# A small helical binder on a molybdopterin synthase sulfur carrier

The target was the sulfur carrier subunit of molybdopterin synthase from a Chloroflexota bacterium. Proteins of this family supply sulfur for making the molybdenum cofactor.

Target sequence: MPTLHVPNSLLQLADGETKFILRGETLREVFEDLIKVCPKLAAAIITPDGLRTELAVALDGSILDSTGLLESVKEDAEIYLVPPIGGGSQRDH

The binder was a helical miniprotein of 66 residues.

Starting sequence: PVTLKDLQEAAKGISKEAVVRLIFHIGKGGSFEEFVEKYNVPPEERERYRRFFNAFRVFYYGEDDQ

Here is the predicted structure of the unmutated complex.
Amino acid sequence: MPTLHVPNSLLQLADGETKFILRGETLREVFEDLIKVCPKLAAAIITPDGLRTELAVALDGSILDSTGLLESVKEDAEIYLVPPIGGGSQRDH
Amino acid sequence: PVTLKDLQEAAKGISKEAVVRLIFHIGKGGSFEEFVEKYNVPPEERERYRRFFNAFRVFYYGEDDQ
């Protein structure tokens, strides 16, 4: 099952949990499971439209933003929250 | 305290691939010196990489990262 690692600044929203073992075969499904398990943490990370624009995830050696939510996640995937990195075209308008 | 904006600022000038390598290396508990050796980080890039390494550790683990 994928593991979401919680940064220190968000631990209060996670009730002190440093990681969540979540269900899902895609990144979207993992975050939907997070909404059920820890809605306060989920609200800081996602909106109805996907990941918040200031966020991306590091997953399986890649960085994925909201365009990668349908990407498959491995059974033992480690997921880290990061800012958007490198791709300057992520800023519309 | 380190924010997402601080991390993004620290990542400037570092390739996306290198940032990913740093993150997962830190997550495994690796030291910066081990990272430099493993990936042959050029001396002129080490200060920038170390700045990101330290910022990410504080962002993720805070001051209590032993």

The site centered on the target's strands, which carried Ala58, Ile63, Tyr80 and Val82. It was bordered by the stretch from His5 to Leu10 and by the loop from Pro83 to Ile85. Binder helices 1, 2 and 4 faced this surface.

Every structure and outcome here came from a computational prediction, with nothing measured in an assay. At each step, a script mutated the best design so far, called the parent, and the variant was compared with it.

## The strand face and its borders

The first step changed glutamine 8 to leucine in helix 1 and phenylalanine 24 to valine in helix 2. The calculation strongly disfavored the pair, and the starting design remained the parent. Gln8 had rested on target Pro83 and hydrogen-bonded to the backbone of Pro84, while Phe24 had covered target Ala58, Leu59, Glu78 and Tyr80. The variant could not be placed reliably on the target. Leucine cannot make that side-chain bond and valine has much less reach than phenylalanine, so either might have contributed.

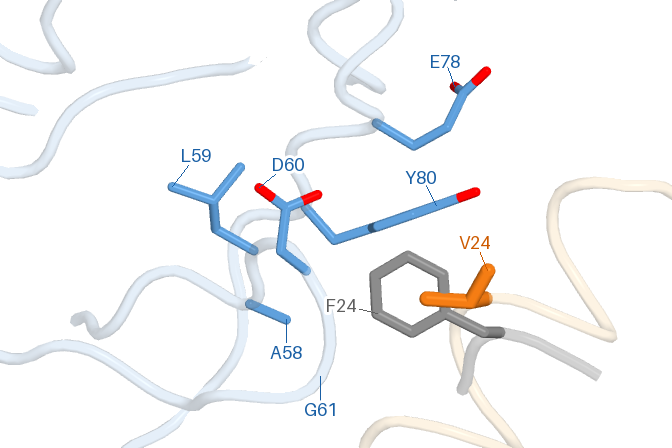
Phenylalanine 24 to valine near target Ala58, Leu59, Glu78 and Tyr80, with the old side chain gray, the new one orange and target residues blue. Dashes in these pictures mark polar contacts in a single prediction; a bond that most other predictions lack is treated as absent in the text.

Next came tyrosine 60 to glutamine, in helix 4. This was favored by the calculation and became the parent. Tyr60 had hydrogen-bonded to the backbone of target His5 and Leu81 and lain against His5, Val6, Pro7 and Tyr80. Gln60 bonded to the backbone of Val6 instead, still touched Tyr80, and kept a main-chain hydrogen bond with target Asn8. Binder Leu4 also reached target Val82. A slender, neutral amide may have fitted this exposed backbone better than a rigid ring.

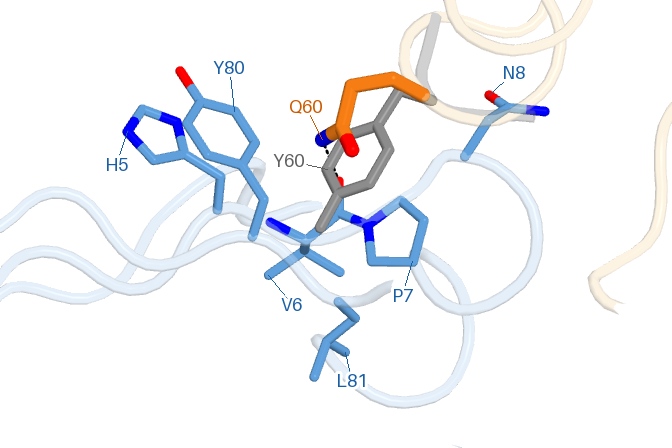
Tyrosine 60 to glutamine beside target His5, Val6, Pro7, Asn8 and Tyr80.

Phenylalanine 59 to isoleucine and glutamine 60 to methionine, both in helix 4, were strongly disfavored together and discarded. Ile59 touched target Pro83 in place of Pro7. Met60 met Pro7 but lacked glutamine's contact with Tyr80 and, having no amide, its bond to Val6. Both main-chain bonds to Asn8 survived. Elsewhere, the binder gained packing on target Ile85 and Val82, while its Leu4 and Gln8 lost some. The shifts suggested altered seating, without separating the two mutations' effects.

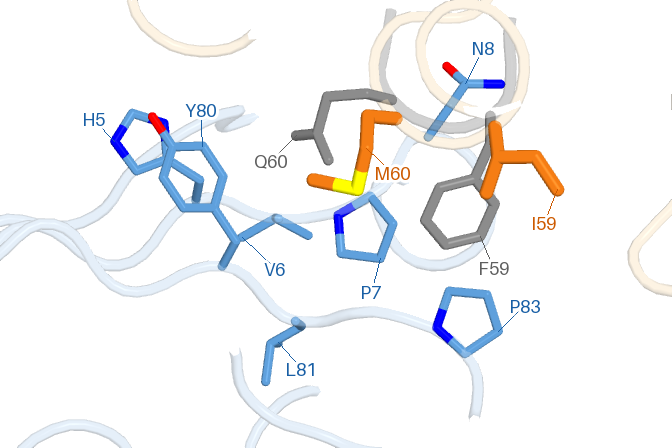
Phenylalanine 59 to isoleucine and glutamine 60 to methionine near target Val6, Pro7, Asn8, Tyr80 and Pro83.

## Target Ile63 and the Pro83 loop

Changing lysine 16 to tyrosine, in helix 2, left the prediction about the same, and the parent was retained. Like lysine, tyrosine lay against target Ile63 and Ile85, and it added a hydrogen bond to the Ile63 backbone. Binder Val20, however, lost touch with target Ser62, as did Gln60 with target Tyr80. The gain and losses may have cancelled.

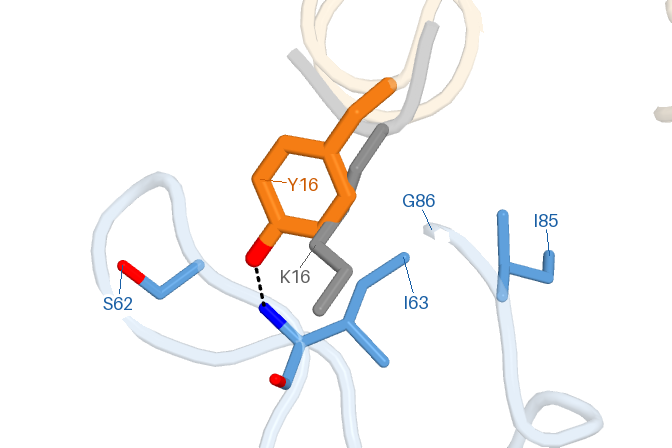
Lysine 16 to tyrosine beside target Ile63 and Ile85.

The calculation was indifferent to lysine 16 to arginine, so lysine stayed. Arginine preserved the packing on both target isoleucines and hydrogen-bonded to the backbone of each. Such bonds can be worth little near the surface, where they replace bonds to water. What all three side chains shared was enough carbon to lie along the isoleucines.

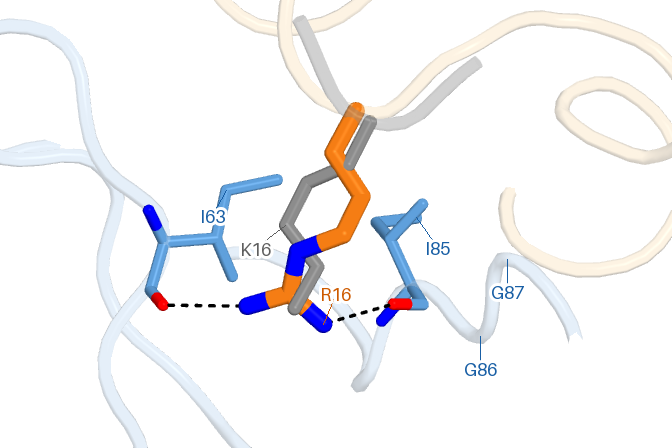
Lysine 16 to arginine near target Ile63, Ile85 and Gly86.

Glutamine 8 to tyrosine, in helix 1, was neither favored nor disfavored and was not kept. The hydrogen bond to target Pro84 gave way to packing against both Pro83 and Pro84. Binder Ala11 gained contact with target Ile85 as Lys16 lost it. Aromatic rings often sit well on prolines, which may have compensated for the missing bond.

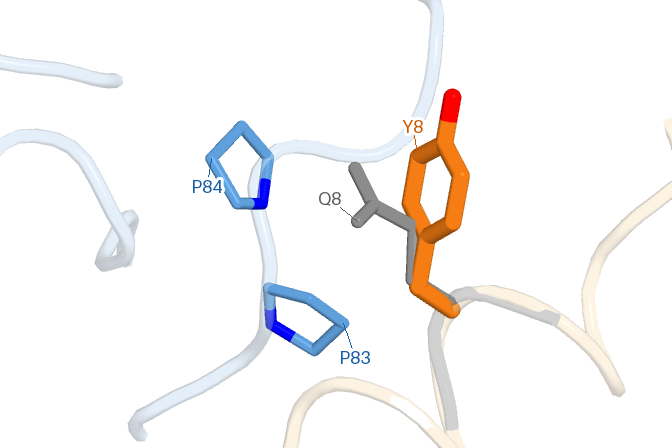
Glutamine 8 to tyrosine against target Pro83 and Pro84.

## The nonpolar patch and the strand face

Leucine 4 to phenylalanine, in helix 1, was combined with glutamate 45 to lysine, in helix 4. The calculation favored the pair, and both passed into the new parent. Leu4 had touched target Leu55, Val82 and Pro83. Phe4 kept these and extended to Pro7 and Leu10, while binder Gln60 also met target Pro7. Position 45 had no lasting contact before or after. Fuller coverage of the nonpolar patch was a plausible explanation, but a contribution from the charge reversal could not be excluded.

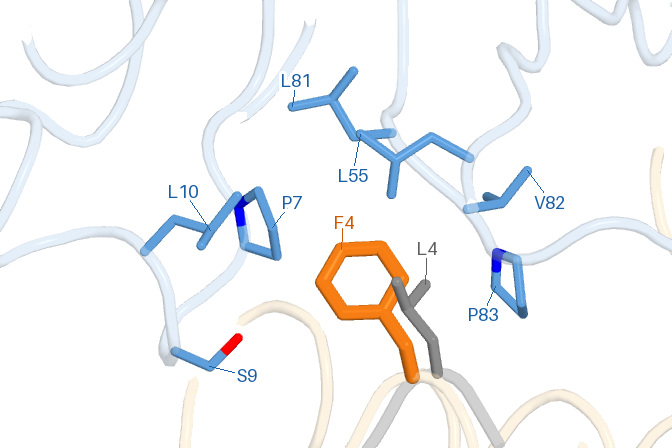
Leucine 4 to phenylalanine among target Pro7, Leu10, Leu55, Val82 and Pro83.

With phenylalanine 24 to methionine, in helix 2, the computed outcome hardly moved, and the parent stood. Methionine still reached target Ala58, Leu59 and Tyr80, giving up only Glu78. A long, flexible nonpolar chain apparently covered the strand face about as well as a ring.

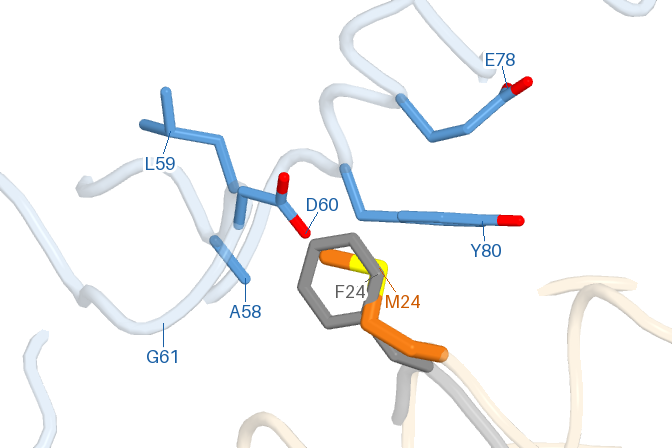
Phenylalanine 24 to methionine over target Ala58, Leu59, Glu78 and Tyr80.

The following step paired phenylalanine 4 to methionine with serine 15 to alanine, in the loop before helix 2. It was disfavored and dropped. Met4 held target Leu55, Val82 and Pro83 but missed Pro7 and Leu10, much as leucine had. Ser15 had only grazed target Arg91, and alanine made no persistent contact. Reduced coverage at position 4 seemed the likelier cause, though neither mutation was tested alone.

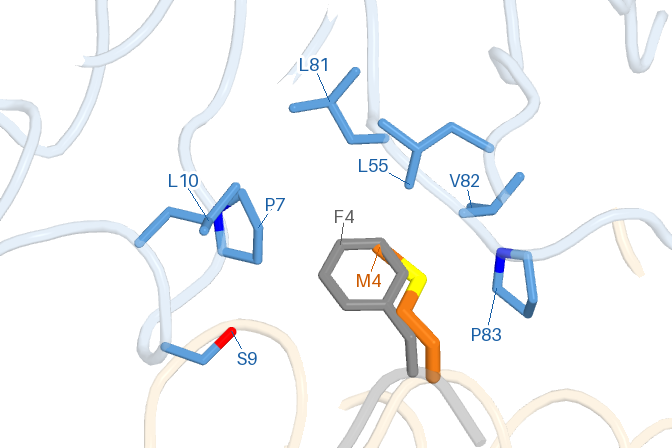
Phenylalanine 4 to methionine near target Pro7, Leu10, Leu55, Val82 and Pro83.

## The target prolines

On its own, phenylalanine 59 to isoleucine was strongly disfavored by the calculation, and Phe59 was retained. The main-chain bond to target Asn8 persisted, but the side chain no longer rested on Pro7. Binder Phe4 also lost target Leu10, and Gln60 lost Pro7. The ring thus appeared to support its neighbors' packing as well as its own, and this mutation may have accounted for much of the earlier setback with Met60.

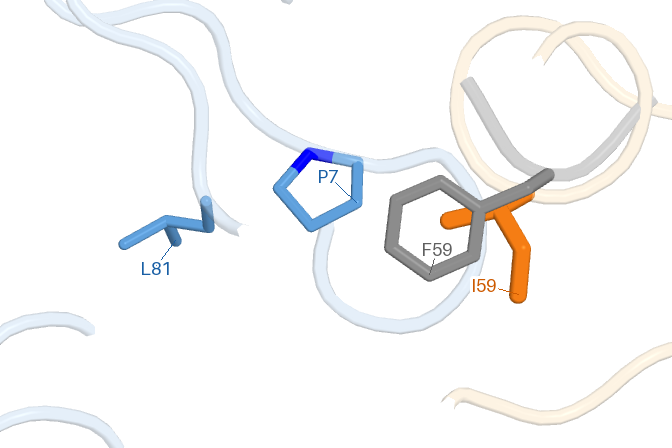
Phenylalanine 59 to isoleucine beside target Pro7 and Leu81.

The calculation disfavored leucine 7 to valine, in helix 1, and the parent was unchanged. Both side chains touched target Pro83, so the contacts did not explain the result. Valine is shorter and generally less suited to helices, either of which might have mattered.

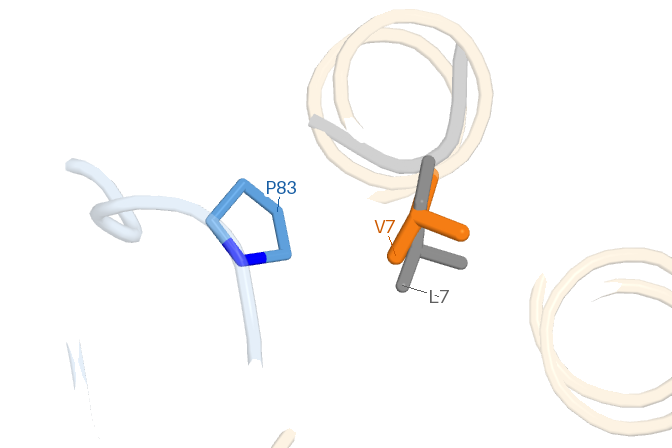
Leucine 7 to valine beside target Pro83.

## Helix 2 and target Ile85

Valine 19 to alanine made no clear difference to the calculation and was not carried forward. Alanine still touched target Ile85, and binder Phe52 gained contact with the same residue. The extra bulk of valine seemed dispensable, perhaps because Phe52 could make up for it.

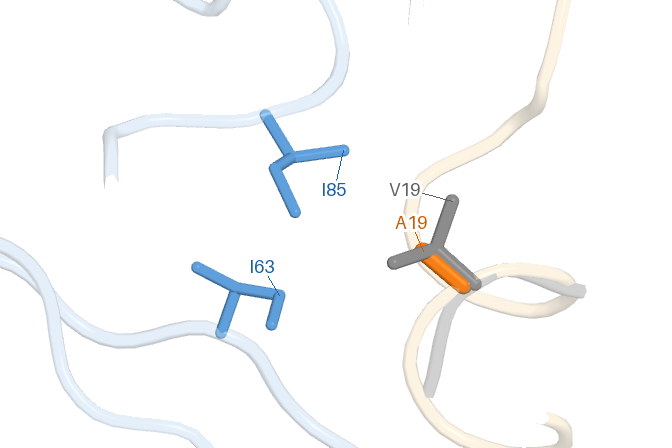
Valine 19 to alanine near target Ile63 and Ile85.

Valine 19 to phenylalanine with phenylalanine 24 to valine was heavily disfavored and set aside. Phe19 reached beyond target Ile85 to Ile63 and Val82, but Val24 lost all stable contact with the target, and binder Val20 left target Ser62. Since methionine had been tolerated at position 24, valine was probably too short there. Crowding by Phe19 remained another possibility.

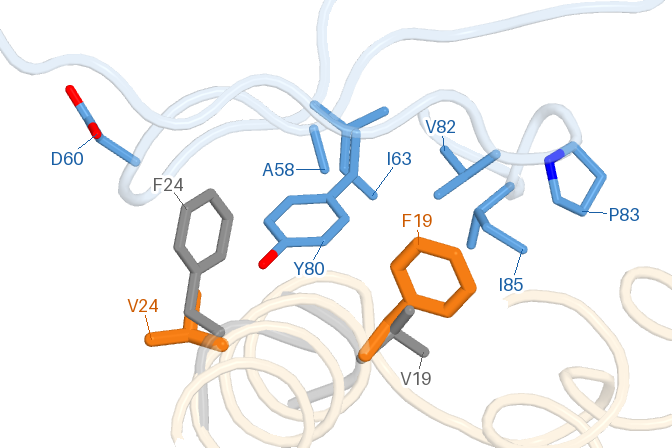
Valine 19 to phenylalanine and phenylalanine 24 to valine near target Ala58, Ile63, Tyr80, Val82 and Ile85.

For alanine 18 to serine, the prediction was essentially unchanged, and alanine stayed. Neither residue made a sustained contact with the target, so the added hydroxyl had no evident partner there.

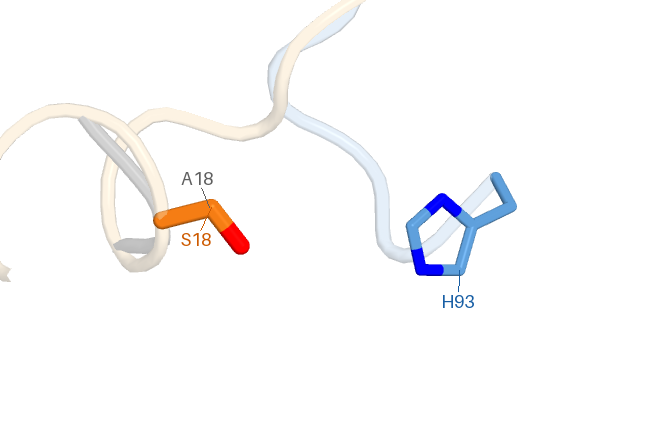
Alanine 18 to serine, with target His93 drawn nearby.

## Helix 4 and the target backbone

Glutamine 60 to aspartate was sharply disfavored by the calculation and was not adopted. Gln60 had touched target Pro7 and Tyr80 and bonded to the backbone of Val6 and Asn8. With aspartate, no reliable binding arrangement emerged. This side chain is shorter and charged, and cannot normally donate a hydrogen bond as glutamine and tyrosine can. It may have been costly to bury without a suitable partner.

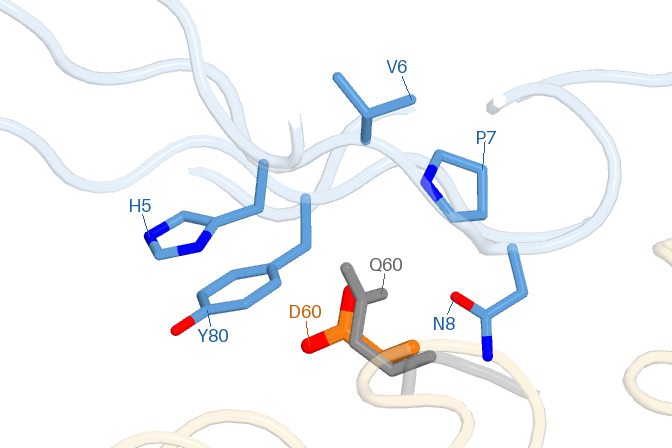
Glutamine 60 to aspartate near target Val6, Pro7, Asn8 and Tyr80.

The calculation showed no preference on valine 58 to isoleucine, leaving the parent in place. Both residues merely brushed target Asn8. Although close in sequence to Phe59 and Gln60, this position apparently offered an extra carbon little to cover.

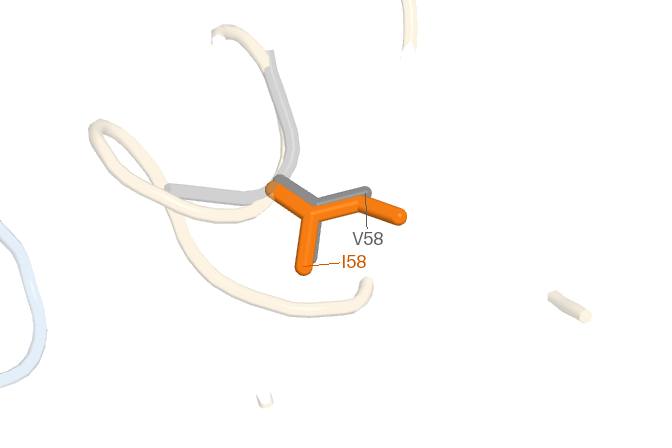
Valine 58 to isoleucine, with no target residue close enough to be drawn.

## Helix 1 and the margins of the site

Phenylalanine 4 to tyrosine came with glycine 27 to arginine, in helix 2. The combination was strongly disfavored, and neither was kept. Tyr4 retained target Leu55, Val82 and Pro83 but lost Pro7 and Leu10. Where Gly27 had scarcely met target Tyr80, arginine lay against it and Glu78, while binder Phe24 lost target Ala58. The hydroxyl may have suited the nonpolar patch poorly, or the bulky arginine may have displaced helix 2.

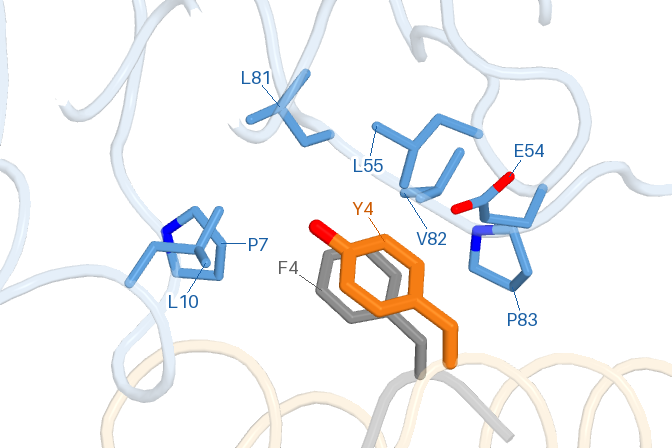
Phenylalanine 4 to tyrosine near target Pro7, Leu10, Leu55, Val82 and Pro83.

Glutamine 8 to aspartate was disfavored, so glutamine remained. Aspartate touched target Pro83 but lost the hydrogen bond to Pro84. Tyrosine had lost that bond without penalty while adding packing on Pro84. The short, charged aspartate supplied neither interaction, which probably explained the difference.

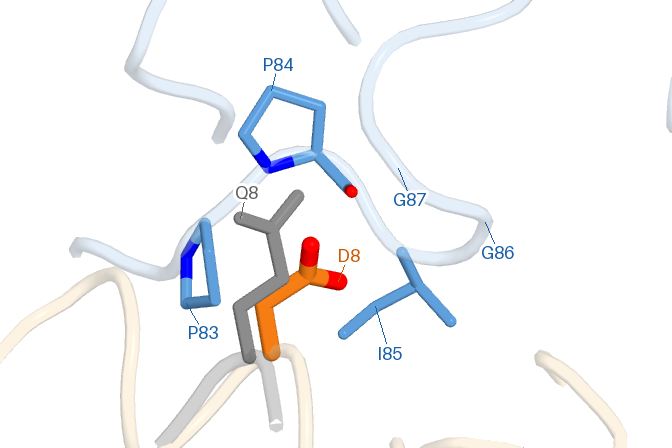
Glutamine 8 to aspartate beside target Pro83, Pro84 and Ile85.

## The interface as a whole

The best design carried tyrosine 60 to glutamine, leucine 4 to phenylalanine and glutamate 45 to lysine. The calculation favored it over the start by a wide margin and modelled its interface with confidence.

Final sequence: PVTFKDLQEAAKGISKEAVVRLIFHIGKGGSFEEFVEKYNVPPEKRERYRRFFNAFRVFQYGEDDQ

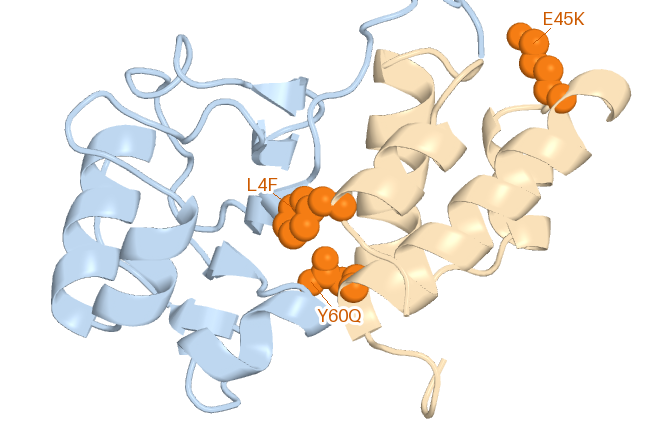
The final complex, with the target pale blue, the binder pale orange and side chains differing from the start shown as orange spheres.

The predictions favored a largely nonpolar binder face anchored to the target's backbone. The clearest preferences were in helix 4, for phenylalanine at position 59 against target Pro7 and glutamine at 60 bonded to target Val6. In helix 1, they favored leucine at 7 against target Pro83, and glutamine or tyrosine at 8 to engage Pro84. Phenylalanine at 4, spanning the patch from target Pro7 to Pro83, belonged to the best design, although that position never changed alone.

Along helix 2, position 24 accepted a long nonpolar side chain, phenylalanine or methionine, over the target's strands. Binder Val20, Ile23 and Phe56 also covered that face but were never varied. Positions 16, 18, 19 and 58 tolerated their single substitutions without gain.

The predictions argued against aspartate at binder positions 8 or 60, isoleucine at 59 and valine at 7. With less certainty, because these came in pairs, they also argued against valine at 24 and methionine or tyrosine at 4.